# Substitutions in a minibinder for GABA(A) receptor-associated protein

The target was GABA(A) receptor-associated protein: MKFLYKEEHPFEKRRCEGEKIRKKYPDRVPVIVEKAPKARIGDLDKKKYLVPSDLTVGQFYFLIRKRIHLRAEDALFFFVNNVIPPTSATMGQLYQEHHEEDFFLYIAYSDESVYGA

The starting minibinder was: SLKKKRKLLKKIEKVAKKLVKKLKKALKKGASDDKVFDITKEYAKKFRKIIDDSGDEDALDMILNMVEKLAKEAGISKYTIRLVLAALALFNYP

Computed backbone of the complex, before any changes:
């Protein structure tokens, strides 16, 4: 999956920052969230988020919906490595399994259940 | 300085106590996650001002730790605390 955050920030700077965040906030995880290609959904005005490790994916859905001002009937899907994560997983579990070498977890969001559709 | 840090912590504690009190009152009335979020957003603005005025890189960490501490002491559930902390960071983490 392609993220503008990686194009805007060199790897060594991302890695240094991610490592510092994990050391400073051991009970939280740093997450990059970007809109999937071709998605017809509201933009986020920021990409970087700091969330409790025990926050569920479902709670994070709620927060992102509130941030983009989605209505209850509007669809929202998350993608981690092209797979929709289960809502009962914690952000810490997602992070442990899918964080990149820069210490960030990358999540794409879309109004479609298929990445890039 | 230690004196500036203590003043900052007292400012944070005062606002955090008000947040936790309002959350507890709303939760006793059966507040939804939407209501919890709206209350938290209101106080995130007050914390934003404290962060900006202090210029202290540790201010957000101090805020999150203080709110977590006070919310736990008030008997607020882990579920709600996680939501509140995530929402505070949503508005105040650069």
């Amino acid at each position: 999956m392609k993220f503008l955050y990686k194009e805007e920030h060199p790897f060594e700077k991302r890695r240094c920052e991610g490592e510092k965040i994990r050391k400073k906030y051991p009970d939280r995880v740093p997450v990059i969230v970007e809109k999937a290609p071709k998605a017809r959904i509201g933009d986020l005005d920021k990409k970087k988020y700091l969330v409790p490790s025990d926050l569920t994916v479902g709670q994070f859905y709620f927060l992102i919906r509130k941030r983009i001002h989605l209505r209850a009937e509007d669809a929202l899907f998350f993608f981690v490595n092209n797979v929709i994560p289960p809502t009962s997983a914690t952000m810490g579990q997602l992070y442990q399994e899918h964080h990149e070498e820069d210490f960030f977890l990358y999540i794409a969001y879309s109004d479609e259940s298929v990445y890039g559709a | 300085s230690l004196k500036k840090k203590r003043k900052l912590l007292k400012k944070i504690e005062k606002v955090a106590k008000k947040l936790v009190k309002k959350l507890k009152k709303a939760l006793k009335k059966g507040a939804s996650d939407d209501k919890v979020f709206d209350i938290t957003k209101e106080y995130a603005k007050k914390f934003r001002k404290i962060i900006d005025d202090s210029g202290d890189e540790d201010a957000l960490d101090m805020i999150l730790n203080m709110v977590e501490k006070l919310a736990k002491e008030a008997g607020i559930s882990k579920y709600t605390i996680r939501l509140v902390l995530a929402a505070l960071a949503l508005f105040n983490y650069p």

All structures were predicted, and every binding outcome was computed from their interfaces rather than measured.

Mutant 1. The starting design, the first reference, had leucine 83 changed to glutamate. In binder helix 4, the leucine had rested against target Phe62 and Leu63. The computed effect was strongly negative for binding. Glu83 kept only Phe62, suggesting that a charge suited this hydrophobic patch poorly.

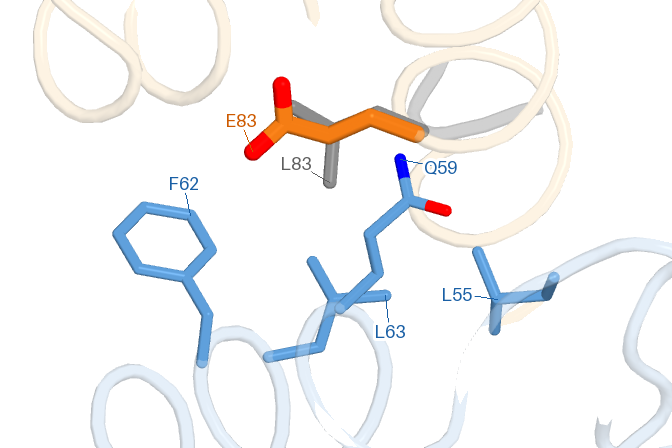
Leucine 83 (gray) to glutamate (orange), with target Leu55, Gln59, Phe62 and Leu63 in blue. The close-ups each come from a single predicted structure, whose polar contacts are dashed; some don't hold up in repeat predictions, and the text doesn't count them.

Mutant 2. Alanine 86, which lay against target Pro52 and Leu55, was changed to isoleucine. Owing to this substitution, the predicted complex weakened greatly. No reliable binding arrangement emerged, probably because the branched side chain needed more room than was available.

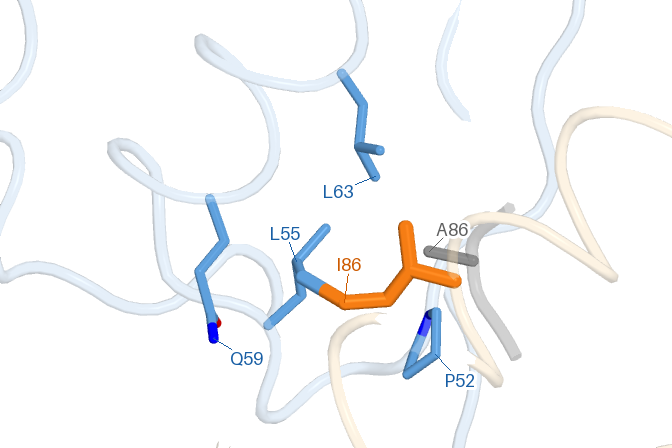
Alanine 86 to isoleucine, with target Pro52, Leu55 and Leu63.

Mutant 3. Phenylalanine 37, which reached from helix 2 to target Phe62, Leu63 and Lys66, was changed to asparagine. In this model, binding appeared worse. Asn37 touched only Phe62, while binder Leu90 shifted its packing from target Arg67 to Leu63. A small polar group presumably covered this surface less well.

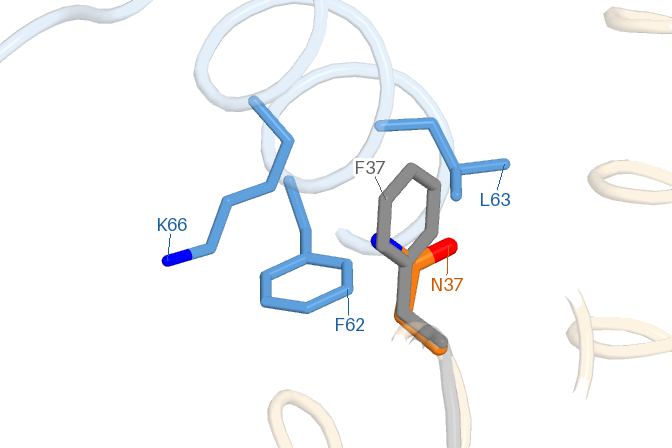
Phenylalanine 37 to asparagine, with target Phe62, Leu63 and Lys66.

Mutant 4. Three substitutions came together: phenylalanine 37 to glutamate, aspartate 38 to glutamate and aspartate 61 to tyrosine. Phe37 had covered target Phe62, Leu63 and Lys66, Asp38 had grazed Lys66, and Asp61 had met Tyr25. The combination was likely a setback for predicted binding. Glu37 formed a salt bridge with Lys66 but lost Leu63, Glu38 made no lasting contact, and Tyr61 stayed on Tyr25. No single substitution could be blamed.

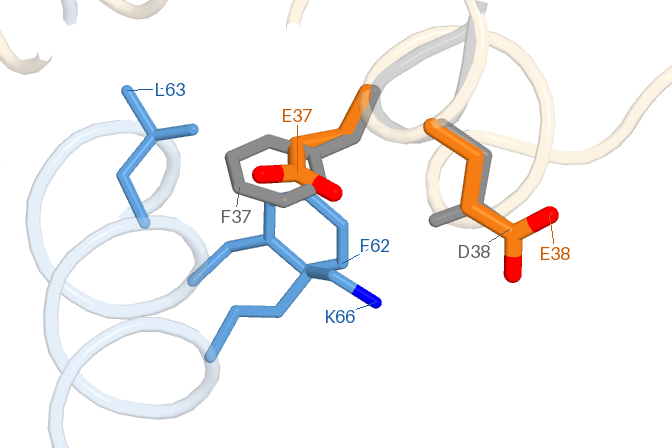
Phenylalanine 37 and aspartate 38 each to glutamate, with target Phe62, Leu63 and Lys66.

Mutant 5. Alanine 89, which faced Leu50 on a target strand, was changed to arginine. Against the reference, the computed result was sharply negative for binding. The binder could not be placed with confidence; a long, charged side chain probably did not fit against that leucine.

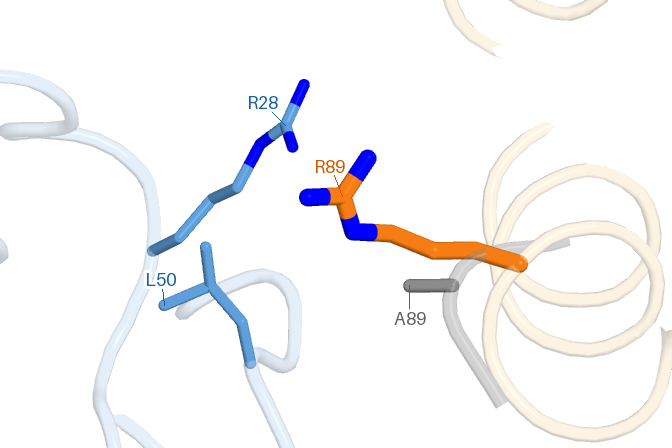
Alanine 89 to arginine, with target Arg28 and Leu50.

Mutant 6. This mutant combined phenylalanine 37 to leucine, leucine 83 to glutamate and tyrosine 93 to phenylalanine. The first two residues had shared target Phe62 and Leu63, while Tyr93 had lain along target Lys48, Tyr49 and Leu50. With these substitutions, the modelled complex weakened severely. Its geometry was uncertain, and Glu83, already damaging alone, may have been sufficient cause.

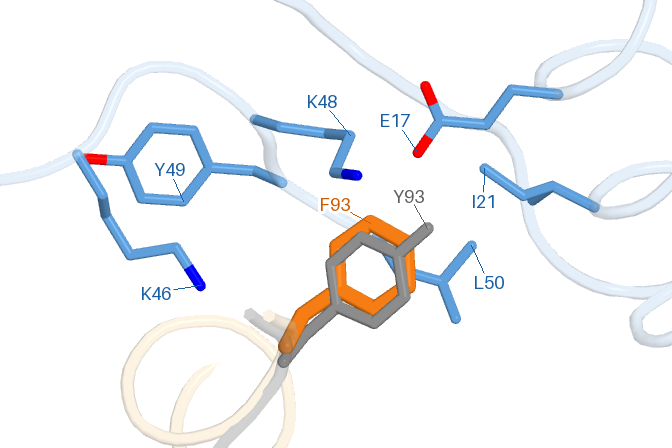
Tyrosine 93 to phenylalanine, with target Lys48, Tyr49 and Leu50.

Mutant 7. Phenylalanine 91, which only brushed target Arg67, was changed to serine. In this model, the binder appeared far worse at binding. Ser91 still brushed Arg67, binder Leu90 stopped packing there, and binder Asp61 gained a salt bridge to target Arg28. These shifts did not readily explain so large a loss.

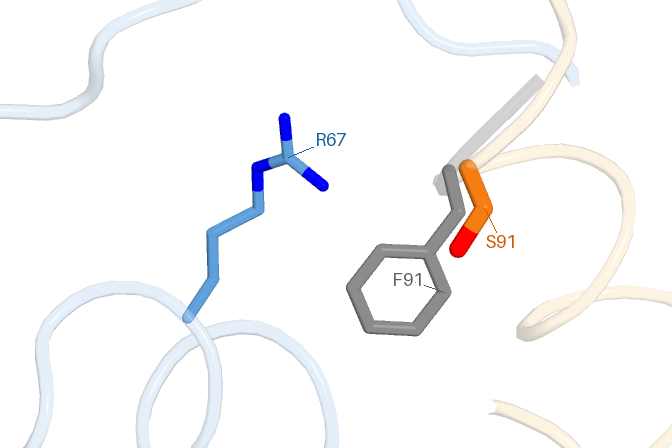
Phenylalanine 91 to serine, with target Arg67.

Mutant 8. Glutamate 68 in helix 3, in marginal contact with target Arg28, was changed to valine. The prediction made this a likely major setback. Val68 had no stable target contact, and binder Asp61 paired with Arg28. Removing a negative charge near that arginine may have mattered, though the contacts left the cause unclear.

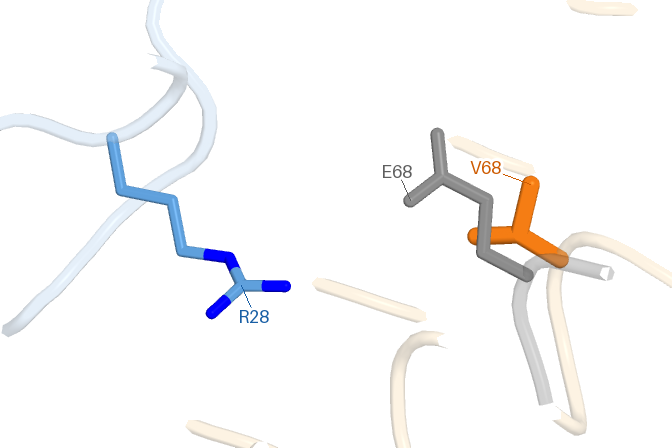
Glutamate 68 to valine, with target Arg28.

Mutant 9. Tyrosine 93, in the binder's terminal loop, was changed to phenylalanine alone. It had touched target Lys48, Tyr49 and Leu50, with a backbone hydrogen bond to Lys46. The computed effect was positive for binding, and this mutant became the reference. Phe93 kept those contacts and added target Ile21, suggesting that the ring suited this hydrophobic site better without its hydroxyl.

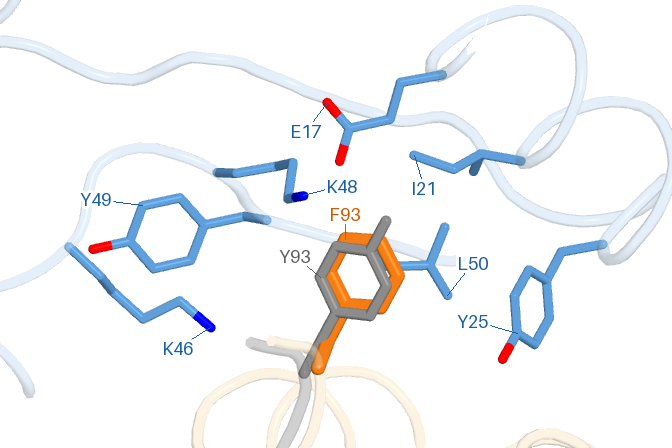
Tyrosine 93 to phenylalanine, with target Ile21, Lys46, Lys48, Tyr49 and Leu50.

Mutant 10. The substitutions were aspartate 38 to isoleucine, leucine 60 to valine and asparagine 65 to phenylalanine. The originals had skimmed target Lys66, Tyr25 and Arg28, respectively. Owing to this trio, the predicted complex weakened greatly. None of the new residues held a steady target contact. Binder Glu57, Ala89 and Phe93 also lost target Lys24, Leu50 and Tyr49, respectively, hinting at a wider shift in the interface.

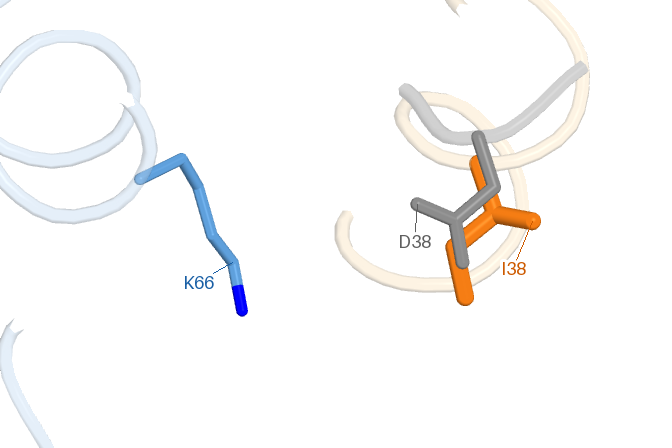
Aspartate 38 to isoleucine, with target Lys66.

Mutant 11. Phenylalanine 37, still against target Phe62, Leu63 and Lys66, was changed to tyrosine. In this model, binding appeared no better or worse, and the reference stood. Tyr37 kept the same partners, so the ring seemed to matter more than the hydroxyl.

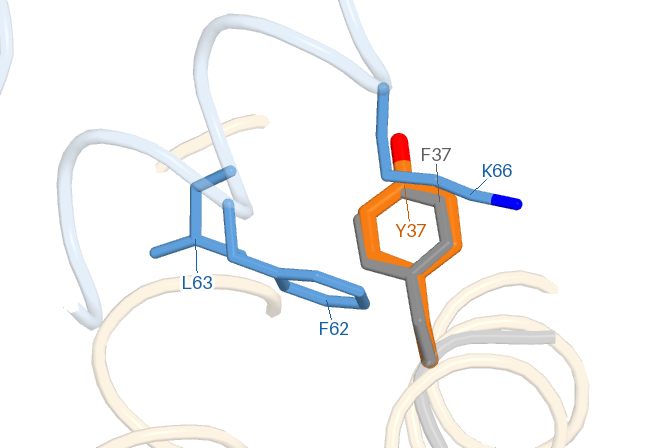
Phenylalanine 37 to tyrosine, with target Phe62, Leu63 and Lys66.

Mutant 12. On the same target patch, phenylalanine 37 was changed to alanine. This was likely a large setback for predicted binding. Ala37 retained target Phe62 and Lys66 but lost Leu63. A new salt bridge from binder Asp38 to Lys66 apparently could not replace the ring's broad nonpolar surface.

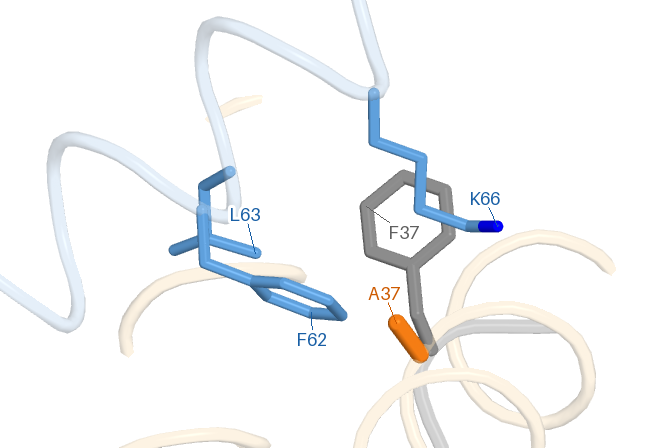
Phenylalanine 37 to alanine, with target Phe62, Leu63 and Lys66.

Mutant 13. Arginine 82 in helix 4 was changed to asparagine. It had contacted target Asp54 and Leu55, hydrogen bonding to Gln59 and the Asp54 backbone. The computed result was positive for binding, giving a new reference. Asn82 lost the Gln59 bond, kept the rest and took over target Pro52 from binder Ala86. Binder Lys78 formed a salt bridge with Asp54, perhaps given room by its shorter neighbor.

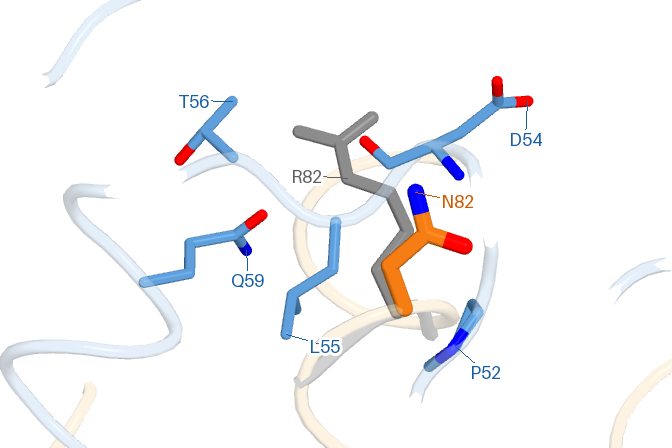
Arginine 82 to asparagine, with target Pro52, Asp54, Leu55 and Gln59.

Mutant 14. This mutant joined aspartate 61 to alanine, alanine 86 to glycine and leucine 90 to methionine. Asp61 had touched target Tyr25, Ala86 target Leu55, and Leu90 target Tyr49 and Arg67. Owing to the combination, the predicted complex strengthened, and all three entered the reference. Ala61 stayed on Tyr25, Gly86 made only glancing contacts, and Met90 added target Leu63 and Ile64. Flexible methionine may have reached further into the hydrophobic surface, but its contribution was not isolated.

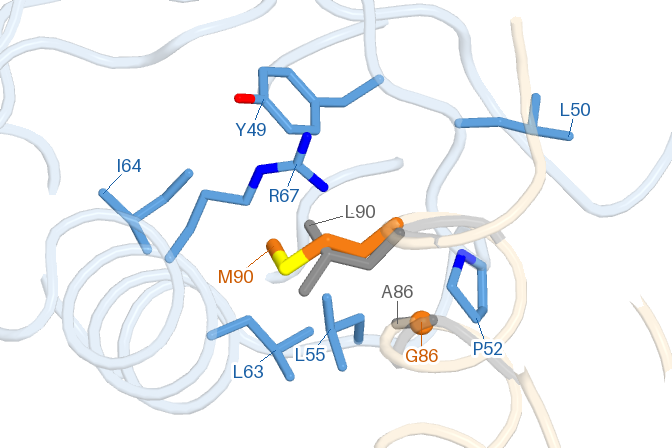
Leucine 90 to methionine and alanine 86 to glycine, with target Tyr49, Leu55, Leu63, Ile64 and Arg67.

Mutant 15. Phenylalanine 93, which touched target Ile21, Lys46, Lys48, Tyr49 and Leu50, was changed to leucine. In this model, the binder appeared much worse at binding. Leu93 lost Ile21 and the backbone hydrogen bond to Lys46. Hydrophobicity alone seemed insufficient without the ring's reach.

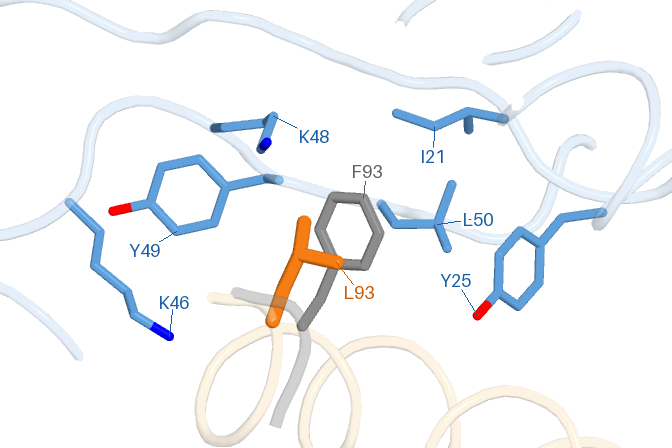
Phenylalanine 93 to leucine, with target Ile21, Lys46, Tyr49 and Leu50.

Mutant 16. Asparagine 82, against target Pro52, Asp54 and Leu55, was changed to valine. By prediction this was likely a wash, so asparagine stayed. Val82 kept the packing without the hydrogen bond to Asp54, suggesting that compact size counted more than that bond.

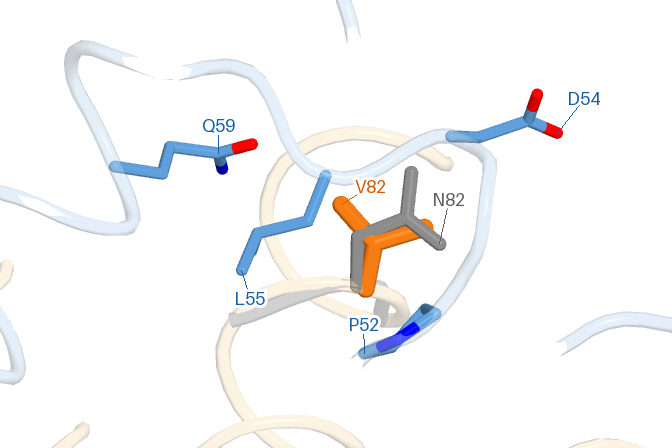
Asparagine 82 to valine, with target Pro52, Asp54 and Leu55.

Mutant 17. The substitutions were leucine 19 to phenylalanine, glycine 86 to alanine and alanine 87 to isoleucine. Leu19, in helix 1, had no lasting target contact, while the others had grazed target Leu63. The computed effect was flat for binding, and none was kept. Phe19 remained unengaged, Ala86 met target Leu55, and Ile87 packed against Leu63 as binder Phe37 and Met90 lost it. Gains and losses may have cancelled.

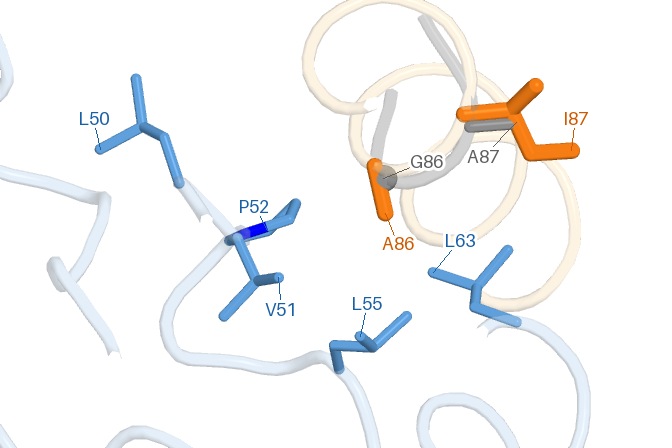
Glycine 86 to alanine and alanine 87 to isoleucine, with target Pro52, Leu55 and Leu63.

Mutant 18. Leucine 60 in helix 3, lightly touching target Tyr25, was changed to lysine. Owing to this substitution, the modelled complex weakened. Lys60 touched Tyr25 just as lightly, but binder Ala89 lost target Leu50 and binder Phe93 lost target Ile21, so the effect was possibly indirect.

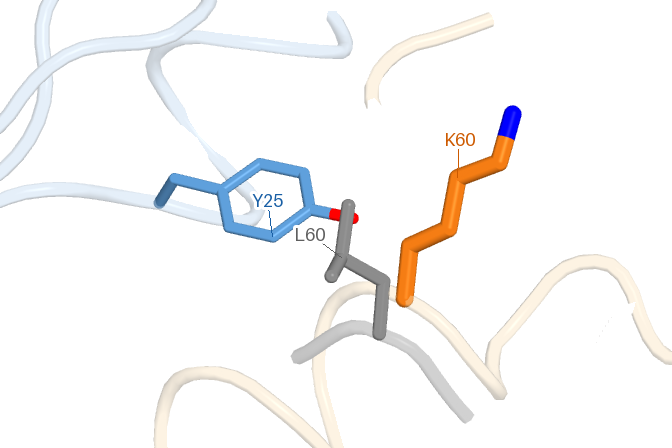
Leucine 60 to lysine, with target Tyr25.

The best design was mutant 14, which carried Ala61, Asn82, Gly86, Met90 and Phe93 and was predicted to bind far better than the start: SLKKKRKLLKKIEKVAKKLVKKLKKALKKGASDDKVFDITKEYAKKFRKIIDDSGDEDALAMILNMVEKLAKEAGISKYTINLVLGALAMFNFP

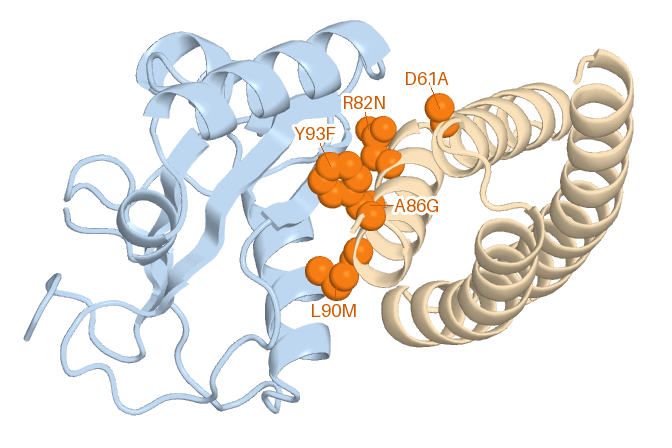
The final complex, with the target pale blue, the binder pale orange and side chains differing from the start as orange spheres.

Overall, the predictions favored a hydrophobic binder face. Target Phe62 and Leu63 were best served by an aromatic ring at binder position 37 and leucine at 83, and the site around target Ile21 and Leu50 by phenylalanine at 93. Along helix 4, they favored a compact residue at 82, glycine or alanine at 86, and alanine at 89. Met90 was favored in combination with Ala61 and Gly86. Around this face, binder Asp34, Asp58, Glu68 and Lys78 formed salt bridges with target Lys66, Lys24, Arg28 and Asp54, respectively.

The predictions disfavored bulky replacements at 86 or 89, a negative charge at 83, and loss of the ring at 37 or 93. They also argued for keeping binder Leu60, Glu68 and Phe91, whose replacement was costly even when their target contacts looked slight.